The target is a type II toxin-antitoxin system HicA family toxin from Ignavibacteriota, possibly a single domain: MSHRLSNVSLQVLRKYLQQCGCEYQRAKGGHEKWVKDGFTRPIVLQSHIDPVPERIVKQCLSLLGVSRKEFERALEEL

The starting antibody Fv, numbered sequentially along its heavy (H:) and light (L:) chains: VH: QVQLVQSGGGVVQPRRSLRLSCAASGFKFSHKYMHWVRQAPGKGLEWVAVISDDGSSTYYADSVKGRFTVSRDNSKNTLYLQMNSLRAEDTSVYYCARQWVDVDSGRKVAIFLDTWGQGTLVTVSS VL: QPVLTQPPSASGSPGQRVTISCSGSSSNIGSNSVNWYQQLPGTAPKLLIYSNNKRPSGVPDRFSGSKSGTSASLAISGLQSEDEAVYYCAALDSSLNDRIVFGGGTKLTVL

Predicted starting complex, target first:
């Protein structure tokens, strides 16, 4: 199983966000939003883009305050 | 425990107004889309309205558009349905319900109503 | 008229298996997940099946759901008297801006 940030599937990222306590919200134009108390801005994903661009994965981790190492370990259990 | 407790129903004359309330507890209300669903006596379920988590987006069934307004007060964990210009055909039990999302259901997320209030009867006398 | 089509009634004897059908279109069941709600007499609806075939905590495994094409089915095995209720299928309908649409309900009688 790859742990590179350039090969994270949309479904895997959604599961991870939900496990982190984020809540899904629908948005217009094929986008989806994920929110959590304490976020400065929502995480925005394009619901038709799979795998998720690495830039977006990095943004998610930054907003969550999660290290790359922490994330890669969590992926092994998904 | 997750609860939705409804109030505000009753008997009302046609063309009058009524406001229903739905008090939420046991979850982060401000994070959830909420719905109204109604059921006329002896009939099936009819979707009425939905409101987004922050109240910025609302959608209505055609049968109530322009007459009903869904709103929420996240500081009070309360959902509302303002029903104006009531008609005999609006006579129903009105349910509030919490939207839930299953993200592990394929390419599209699945959306459904996982928790329902007890229902509030509105009778519009003829 | 309800957007999704269900038989108005169904019946079975204790211990038997009953199926309840739900027919829709490409804009609802064909492209979106199907959910089932149980409404016991005099009570609010309760989520029974979500995401076509998943059960919430507390729903016995004798309740199962399936979907094929634009149709869905709820199966109840080992039928019990407390299963006597009205069962509704539901789905989002993409042609209606992803509004929830319901079936007309099936009244299940346990003989």
């Amino acid at each position: 199983m790859s742990h590179r940030l350039s090969n994270v599937s949309l479904q895997v990222l959604r599961k991870y966000l939900q496990q982190c306590g984020c809540e899904y919200q629908r948005a217009k134009g094929g986008h989806e939003k994920w929110v959590k108390d304490g976020f400065t801005r929502p995480i925005v994903l394009q619901s038709h883009i799979d795998p998720v661009p690495e830039r977006i994965v990095k943004q998610c981790l930054s907003l969550l305050g999660v290290s790359r190492k922490e994330f890669e370990r969590a992926l092994e259990e998904l | 425990q997750v609860q939705l407790v409804q109030s505000g129903g009753g008997v009302v004359q046609p063309r009058r107004s009524l406001r229903l309330s739905c008090a939420a507890s046991g979850f982060k209300f401000s994070h959830k889309y909420m719905h109204w669903v109604r059921q006329a006596p002896g009939k099936g379920l009819e979707w009425v309205a939905v409101i987004s988590d922050d109240g910025s987006s609302t959608y209505y069934a055609d049968s109530v558009k322009g007459r009903f307004t869904v709103s929420r007060d996240n500081s009070k964990n309360t959902l509302y349905l303002q029903m104006n210009s009531l008609r005999a055909e609006d006579t129903s039990v009105y349910y509030c319900a919490r939207q839930w999302v299953d993200v592990d259901s394929g390419r599209k997320v699945a959306i459904f109503l996982d928790t329902w209030g007890q229902g509030t009867l509105v009778t519009v006398s003829s | 008229q309800p957007v999704l089509t269900q038989p108005p009634s169904a019946s079975g004897s204790p211990g038997q298996r009953v199926t309840i059908s739900c027919s829709g279109s490409s804009s609802n069941i064909g492209s979106n997940s199907v959910n089932w709600y149980q409404q016991l007499p005099g009570t609010a609806p309760k989520l029974l099946i979500y995401s076509n075939n998943k059960r919430p905590s507390g729903v016995p495994d004798r309740f199962s759901g399936s979907k094929s094409g634009t149709s869905a089915s709820l199966a109840i095995s080992g039928l019990q008297s407390e299963d006597e209720a009205v069962y509704y299928c539901a789905a989002l309908d993409s042609s209606l801006n992803d509004r929830i649409v319901f079936g007309g309900g099936t009244k299940l009688t346990v003989l």

All structures and binding effects here are computed, not measured.

## Variant 1

What would you anticipate from H:V103S + H:D104P + L:N97P?

Result: A predicted decline, with no reliable pose. In the parent sequence, H:Val103 of CDR-H3 nestles against target Arg14, Lys15, Gln18 and Trp34, while H:Asp104 bonds to Gln11 and Lys15. Serine and proline plausibly give up that packing and charge. L:Asn97 has no lasting contact to lose.

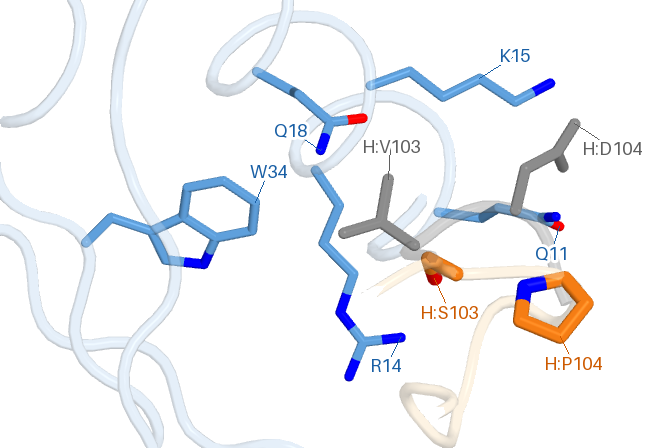
H:V103S + H:D104P overlaid on the parent pose near target Arg14, Lys15 and Trp34, with old side chains gray, new ones orange and target residues blue. In every panel, a dashed line is a polar contact in that particular model; a bond that most other predictions lack is treated as absent in the text.

## Variant 2

Is binding likely to be reinforced by H:K32Y + L:L92A?

Result: No, likely undermined severely, and the pose becomes uncertain. Tyrosine cannot reproduce the salt bridge from H:Lys32 in CDR-H1 to target Glu23. L:Leu92 only grazes target Arg26, but shrinking it could also contribute.

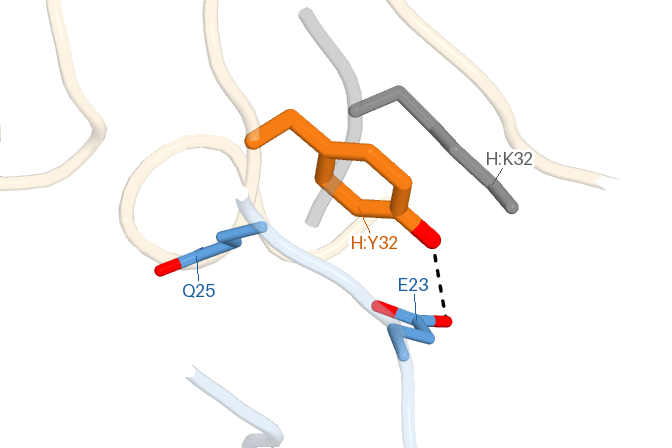
H:K32Y with target Glu23 and Gln25.

## Variant 3

How would H:V103D + H:G106N + L:D98S change the interaction?

Result: It is predicted to weaken greatly, leaving no dependable pose. Aspartate puts a charge where H:Val103 packs against target Trp34, which may be costly. H:Gly106 and L:Asp98 make only glancing contacts beforehand, though their replacements may matter too.

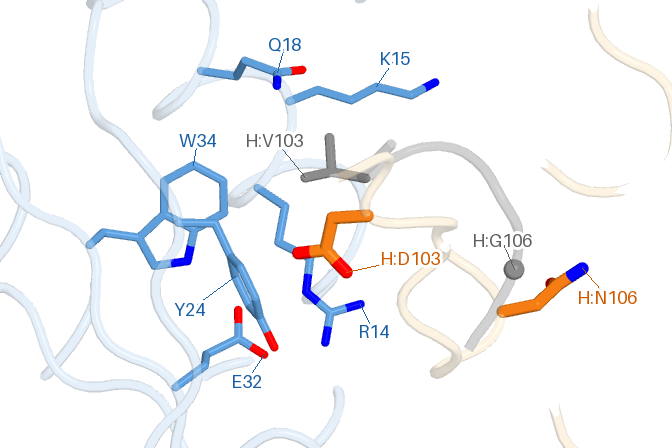
H:V103D + H:G106N overlaid on the parent pose near target Arg14, Gln18 and Trp34.

## Variant 4

Is binding impaired by H:K32F + H:Q99E + H:W100G?

Result: No, predicted binding is preserved. H:Phe32 loses the salt bridge to target Glu23, while H:Glu99 in CDR-H3 gains one with Arg26, which glutamine merely brushes. The two may cancel. Position H:100 has no stable contact either way. The parent sequence stays.

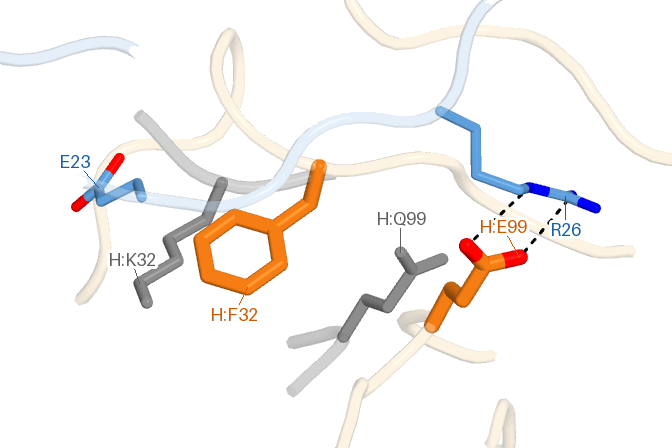
H:K32F + H:Q99E with target Glu23 and Arg26.

## Variant 5

Should H:R107T + H:I111L + L:D98T be avoided?

Result: Yes, predicted binding drops. In the parent, H:Arg107 bonds through its backbone to target Arg14, H:Ile111 rests on Arg26, and L:Asp98 skims that same arginine. Without a credible new pose, the cause remains open.

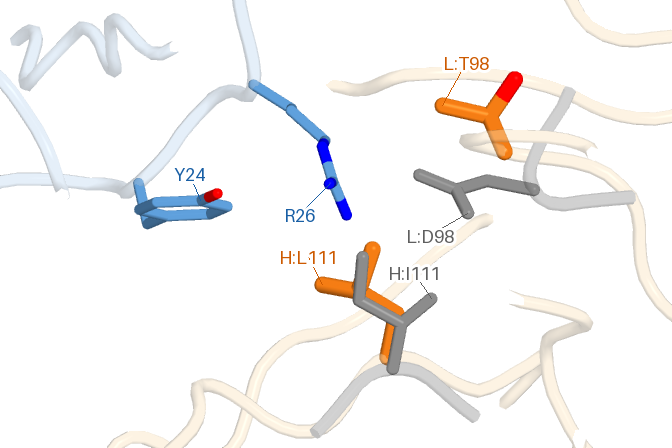
H:I111L + L:D98T with target Tyr24 and Arg26.

## Variant 6

What outcome would you expect from H:G106Q?

Result: A predicted decline, with the pose unresolved. H:Gly106 hardly reaches target Gln11 and Arg14, so lost contacts explain little. CDR-H3 may need glycine's small size or backbone freedom here.

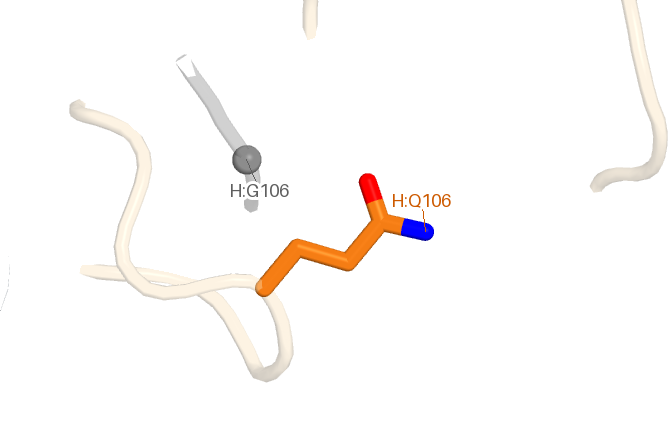
H:G106Q, with no target residue close enough to draw.

## Variant 7

Is the interaction likely to be reinforced by H:Y33F + H:Q99E?

Result: Yes, likely reinforced, and this becomes the parent sequence. H:Phe33 in CDR-H1 gives up tyrosine's hydrogen bond to the target Arg26 backbone but packs against both Gln25 and Arg26. H:Glu99 again pairs with Arg26, now with H:Lys32 retained. H:His31 gains bonds to target Glu23 and Gln25, while H:Val103 and H:Asp104 lose some helix contacts. Neither substitution can take sole credit.

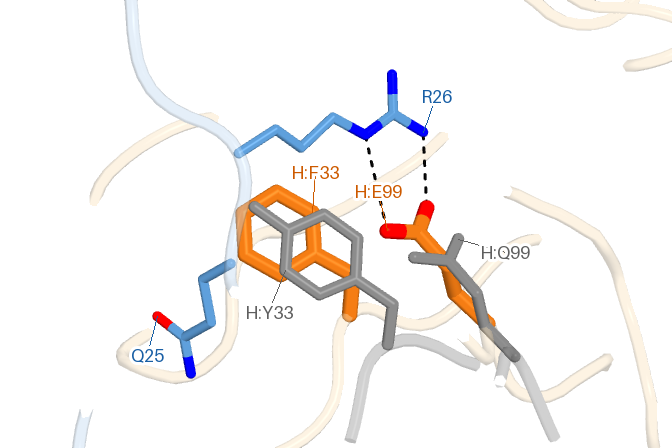
H:Y33F + H:Q99E with target Gln25 and Arg26.

## Variant 8

How would H:F33W + H:Y59H + H:R107L change binding?

Result: It likely wouldn't, and the parent stays. H:Trp33 bonds to the target Arg26 backbone but stops packing on Gln25. H:Leu107 keeps its backbone bond and adds packing on target Leu10 and Asp50, while H:His59 loses a faint touch on Lys28. Lost CDR-H1 bonds to target Asp37 may offset the gains.

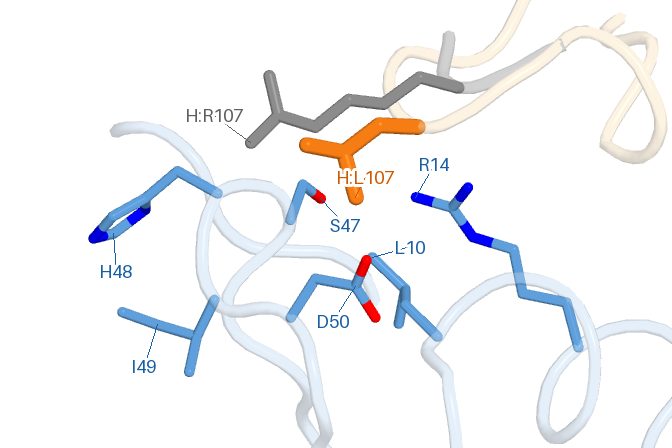
H:R107L with target Leu10, Arg14 and Asp50.

## Variant 9

Is binding impaired by H:G106D?

Result: Yes, it is predicted to be impaired. Aspartate, like glycine, only grazes target Arg14 and forms no salt bridge. Contacts do not explain the decline, which again suggests a loop that prefers glycine.

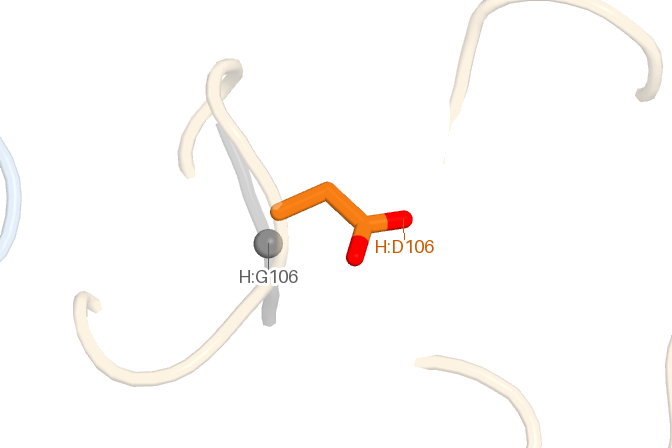
H:G106D, with no target residue within drawing range.

## Variant 10

Should H:D104Y be avoided?

Result: Yes, computed binding falls. Tyrosine packs against target Lys15, which H:Asp104 now scarcely reaches, but removes a complementary charge. Hydrogen bonds from H:His31 to target Asp37 and from L:Asp98 to Arg26 also disappear, perhaps because the ring shifts the fit.

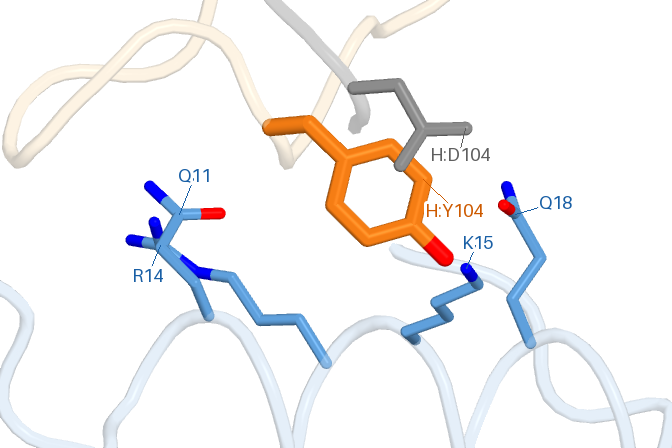
H:D104Y with target Gln11, Arg14, Lys15 and Gln18.

## Variant 11

What would you anticipate from H:E99W + H:V101L + L:D98Y?

Result: A steep predicted decline, with no trustworthy pose. Replacing H:Glu99 with bulky, neutral tryptophan removes the salt bridge to target Arg26, a plausible cause. The variant also alters H:Val101, which lies against target Tyr24, and L:Asp98, which has a backbone hydrogen bond with Arg26.

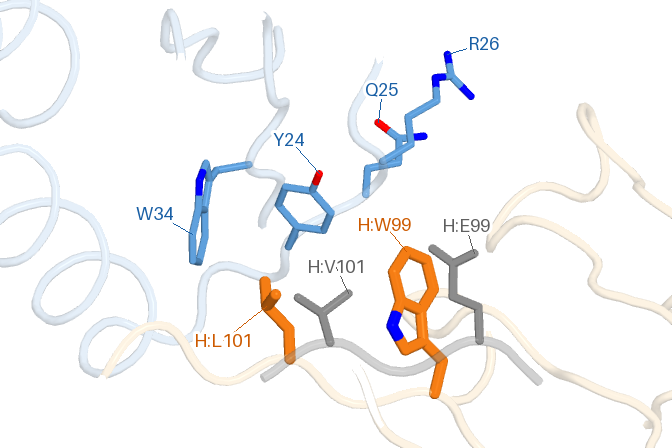
H:E99W + H:V101L with target Tyr24, Arg26 and Trp34.

## Variant 12

Is binding likely to be reinforced by H:S30Y?

Result: Yes, likely reinforced, and the substitution joins the parent sequence. H:Ser30 in CDR-H1 has no lasting target contact. Tyrosine reaches Asp37 on a target loop, both packing and hydrogen bonding, so its length and hydroxyl probably account for the gain.

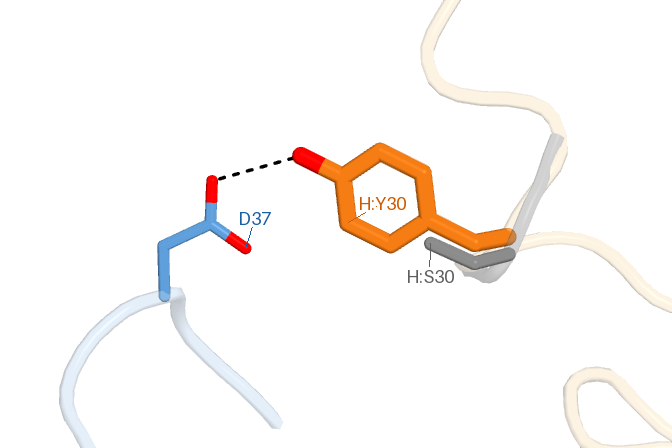
H:S30Y with target Asp37.

## Variant 13

How would L:D98Y change the interaction?

Result: It likely wouldn't change it, so the parent is kept. The backbone hydrogen bond between this CDR-L3 position and target Arg26 fades to a light touch. That bond seems dispensable, which points to the heavy-chain substitutions in variant 11.

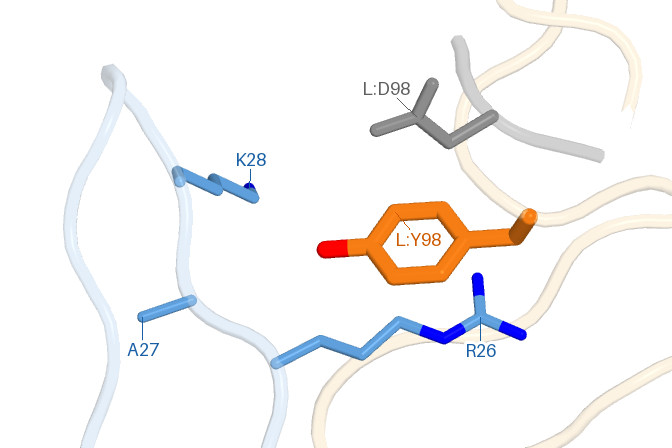
L:D98Y with target Arg26, Ala27 and Lys28.

## Variant 14

Is binding impaired by H:G106R?

Result: Yes, severely, according to the prediction. Where glycine skims target Gln11 and Arg14, arginine brings a positive charge close to Lys15. Repulsion probably adds to the cost of replacing glycine.

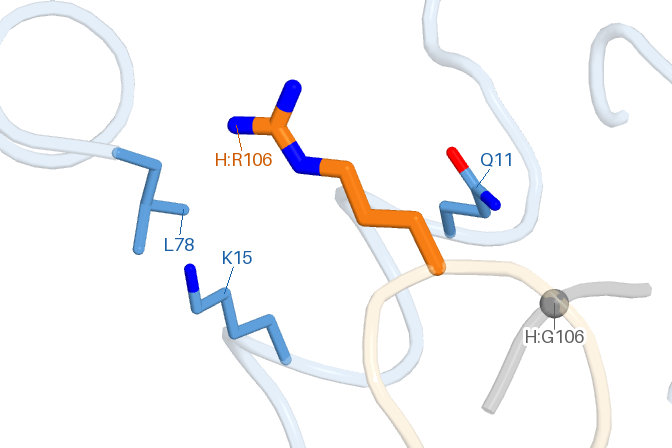
H:G106R with target Gln11, Lys15 and Leu78.

## Variant 15

Should H:G106T + H:V109S be avoided?

Result: Yes, predicted binding drops sharply, and no clear pose emerges. Branched threonine may constrain CDR-H3 at the glycine position, while serine offers less nonpolar surface where H:Val109 meets target Tyr24.

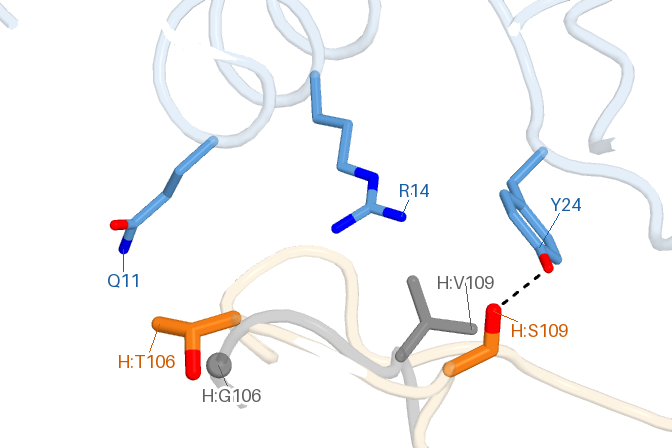
H:G106T + H:V109S with target Gln11, Arg14 and Tyr24.

## Variant 16

What outcome would you expect from H:G106V + H:I111R?

Result: A predicted decline. H:Arg111 still packs against target Arg26, as isoleucine does, but sets two positive charges together. H:Val106 only brushes target Gln11. Repulsion and the lost glycine may both outweigh new helix contacts from H:Val103 and H:Asp104.

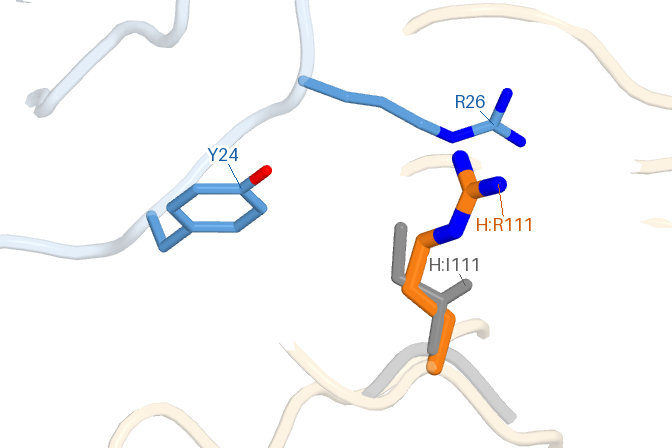
H:I111R with target Tyr24 and Arg26.

## Variant 17

Is the interaction likely to be reinforced by H:Y30W + H:V101I + H:I111L?

Result: No, likely undermined. H:Ile101 and H:Leu111 keep the packing on target Tyr24 and Arg26, respectively. H:Trp30, however, loses tyrosine's hydrogen bond and close fit to Asp37, the most evident explanation.

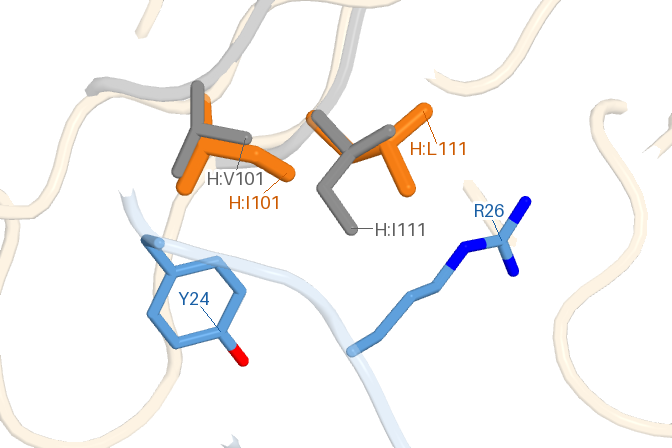
H:V101I + H:I111L with target Tyr24 and Arg26.

## Variant 18

How would H:D53S + H:W100Y + H:V101T change binding?

Result: It is predicted to strengthen, and all three are carried forward. H:Ser53 in CDR-H2 keeps aspartate's hydrogen bond to target Gln25, though not its packing. H:Thr101, shaped like valine, still lies against Tyr24, and H:Tyr100 stays clear of the target. The contacts leave this gain unexplained.

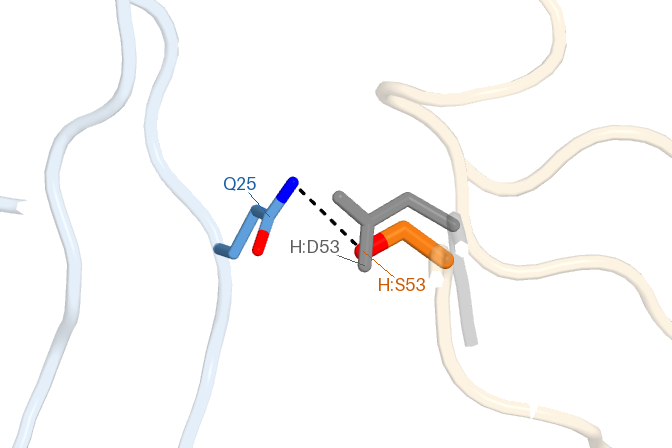
H:D53S with target Gln25.

## The resulting design

The best design overall carries H:S30Y + H:Y33F + H:D53S + H:Q99E + H:W100Y + H:V101T. It is predicted to bind far better than the start, with a confidently modelled interface.

Its sequence: VH: QVQLVQSGGGVVQPRRSLRLSCAASGFKFYHKFMHWVRQAPGKGLEWVAVISSDGSSTYYADSVKGRFTVSRDNSKNTLYLQMNSLRAEDTSVYYCAREYTDVDSGRKVAIFLDTWGQGTLVTVSS VL: QPVLTQPPSASGSPGQRVTISCSGSSSNIGSNSVNWYQQLPGTAPKLLIYSNNKRPSGVPDRFSGSKSGTSASLAISGLQSEDEAVYYCAALDSSLNDRIVFGGGTKLTVL

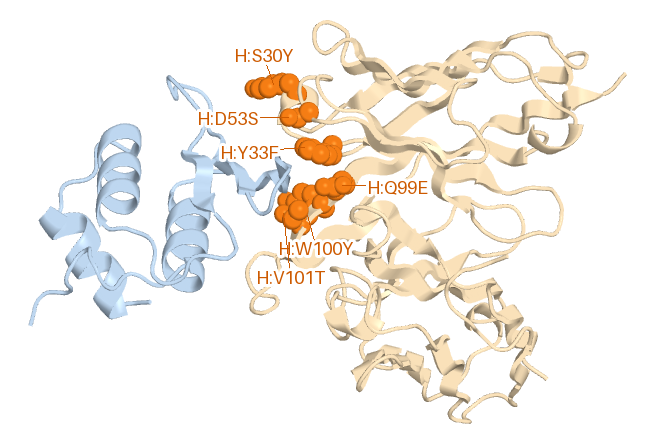
The final complex, with the target pale blue, the binder pale orange and substituted side chains as orange spheres.

## What does this target want from a binder?

The predictions favor a heavy-chain grip on the target strand from Glu23 to Arg26. That means positive H:Lys32 opposite Glu23, a small hydrogen-bonding side chain at H:53 for Gln25, and negative H:Glu99 for Arg26, which aromatic H:Phe33 and aliphatic H:Ile111 also pack against. Target Asp37 is best served by tyrosine at H:30, alongside H:Lys28 and H:His31.

In CDR-H3, they favor compact, branched side chains at H:101, H:103 and H:109 against target Tyr24, with H:Val103 also reaching Gln18 and Trp34. Aspartate is preferred at H:104, and glycine at H:106, where the final design makes a backbone hydrogen bond with target Gln11. L:98 appears more forgiving.

They disfavor replacing H:Gly106, placing positive charge beside target Lys15 or Arg26, and putting a bulky ring at H:99 or H:104. Polar substitutions for H:Val103 and H:Val109 also look risky, although they appear only in combination with other changes.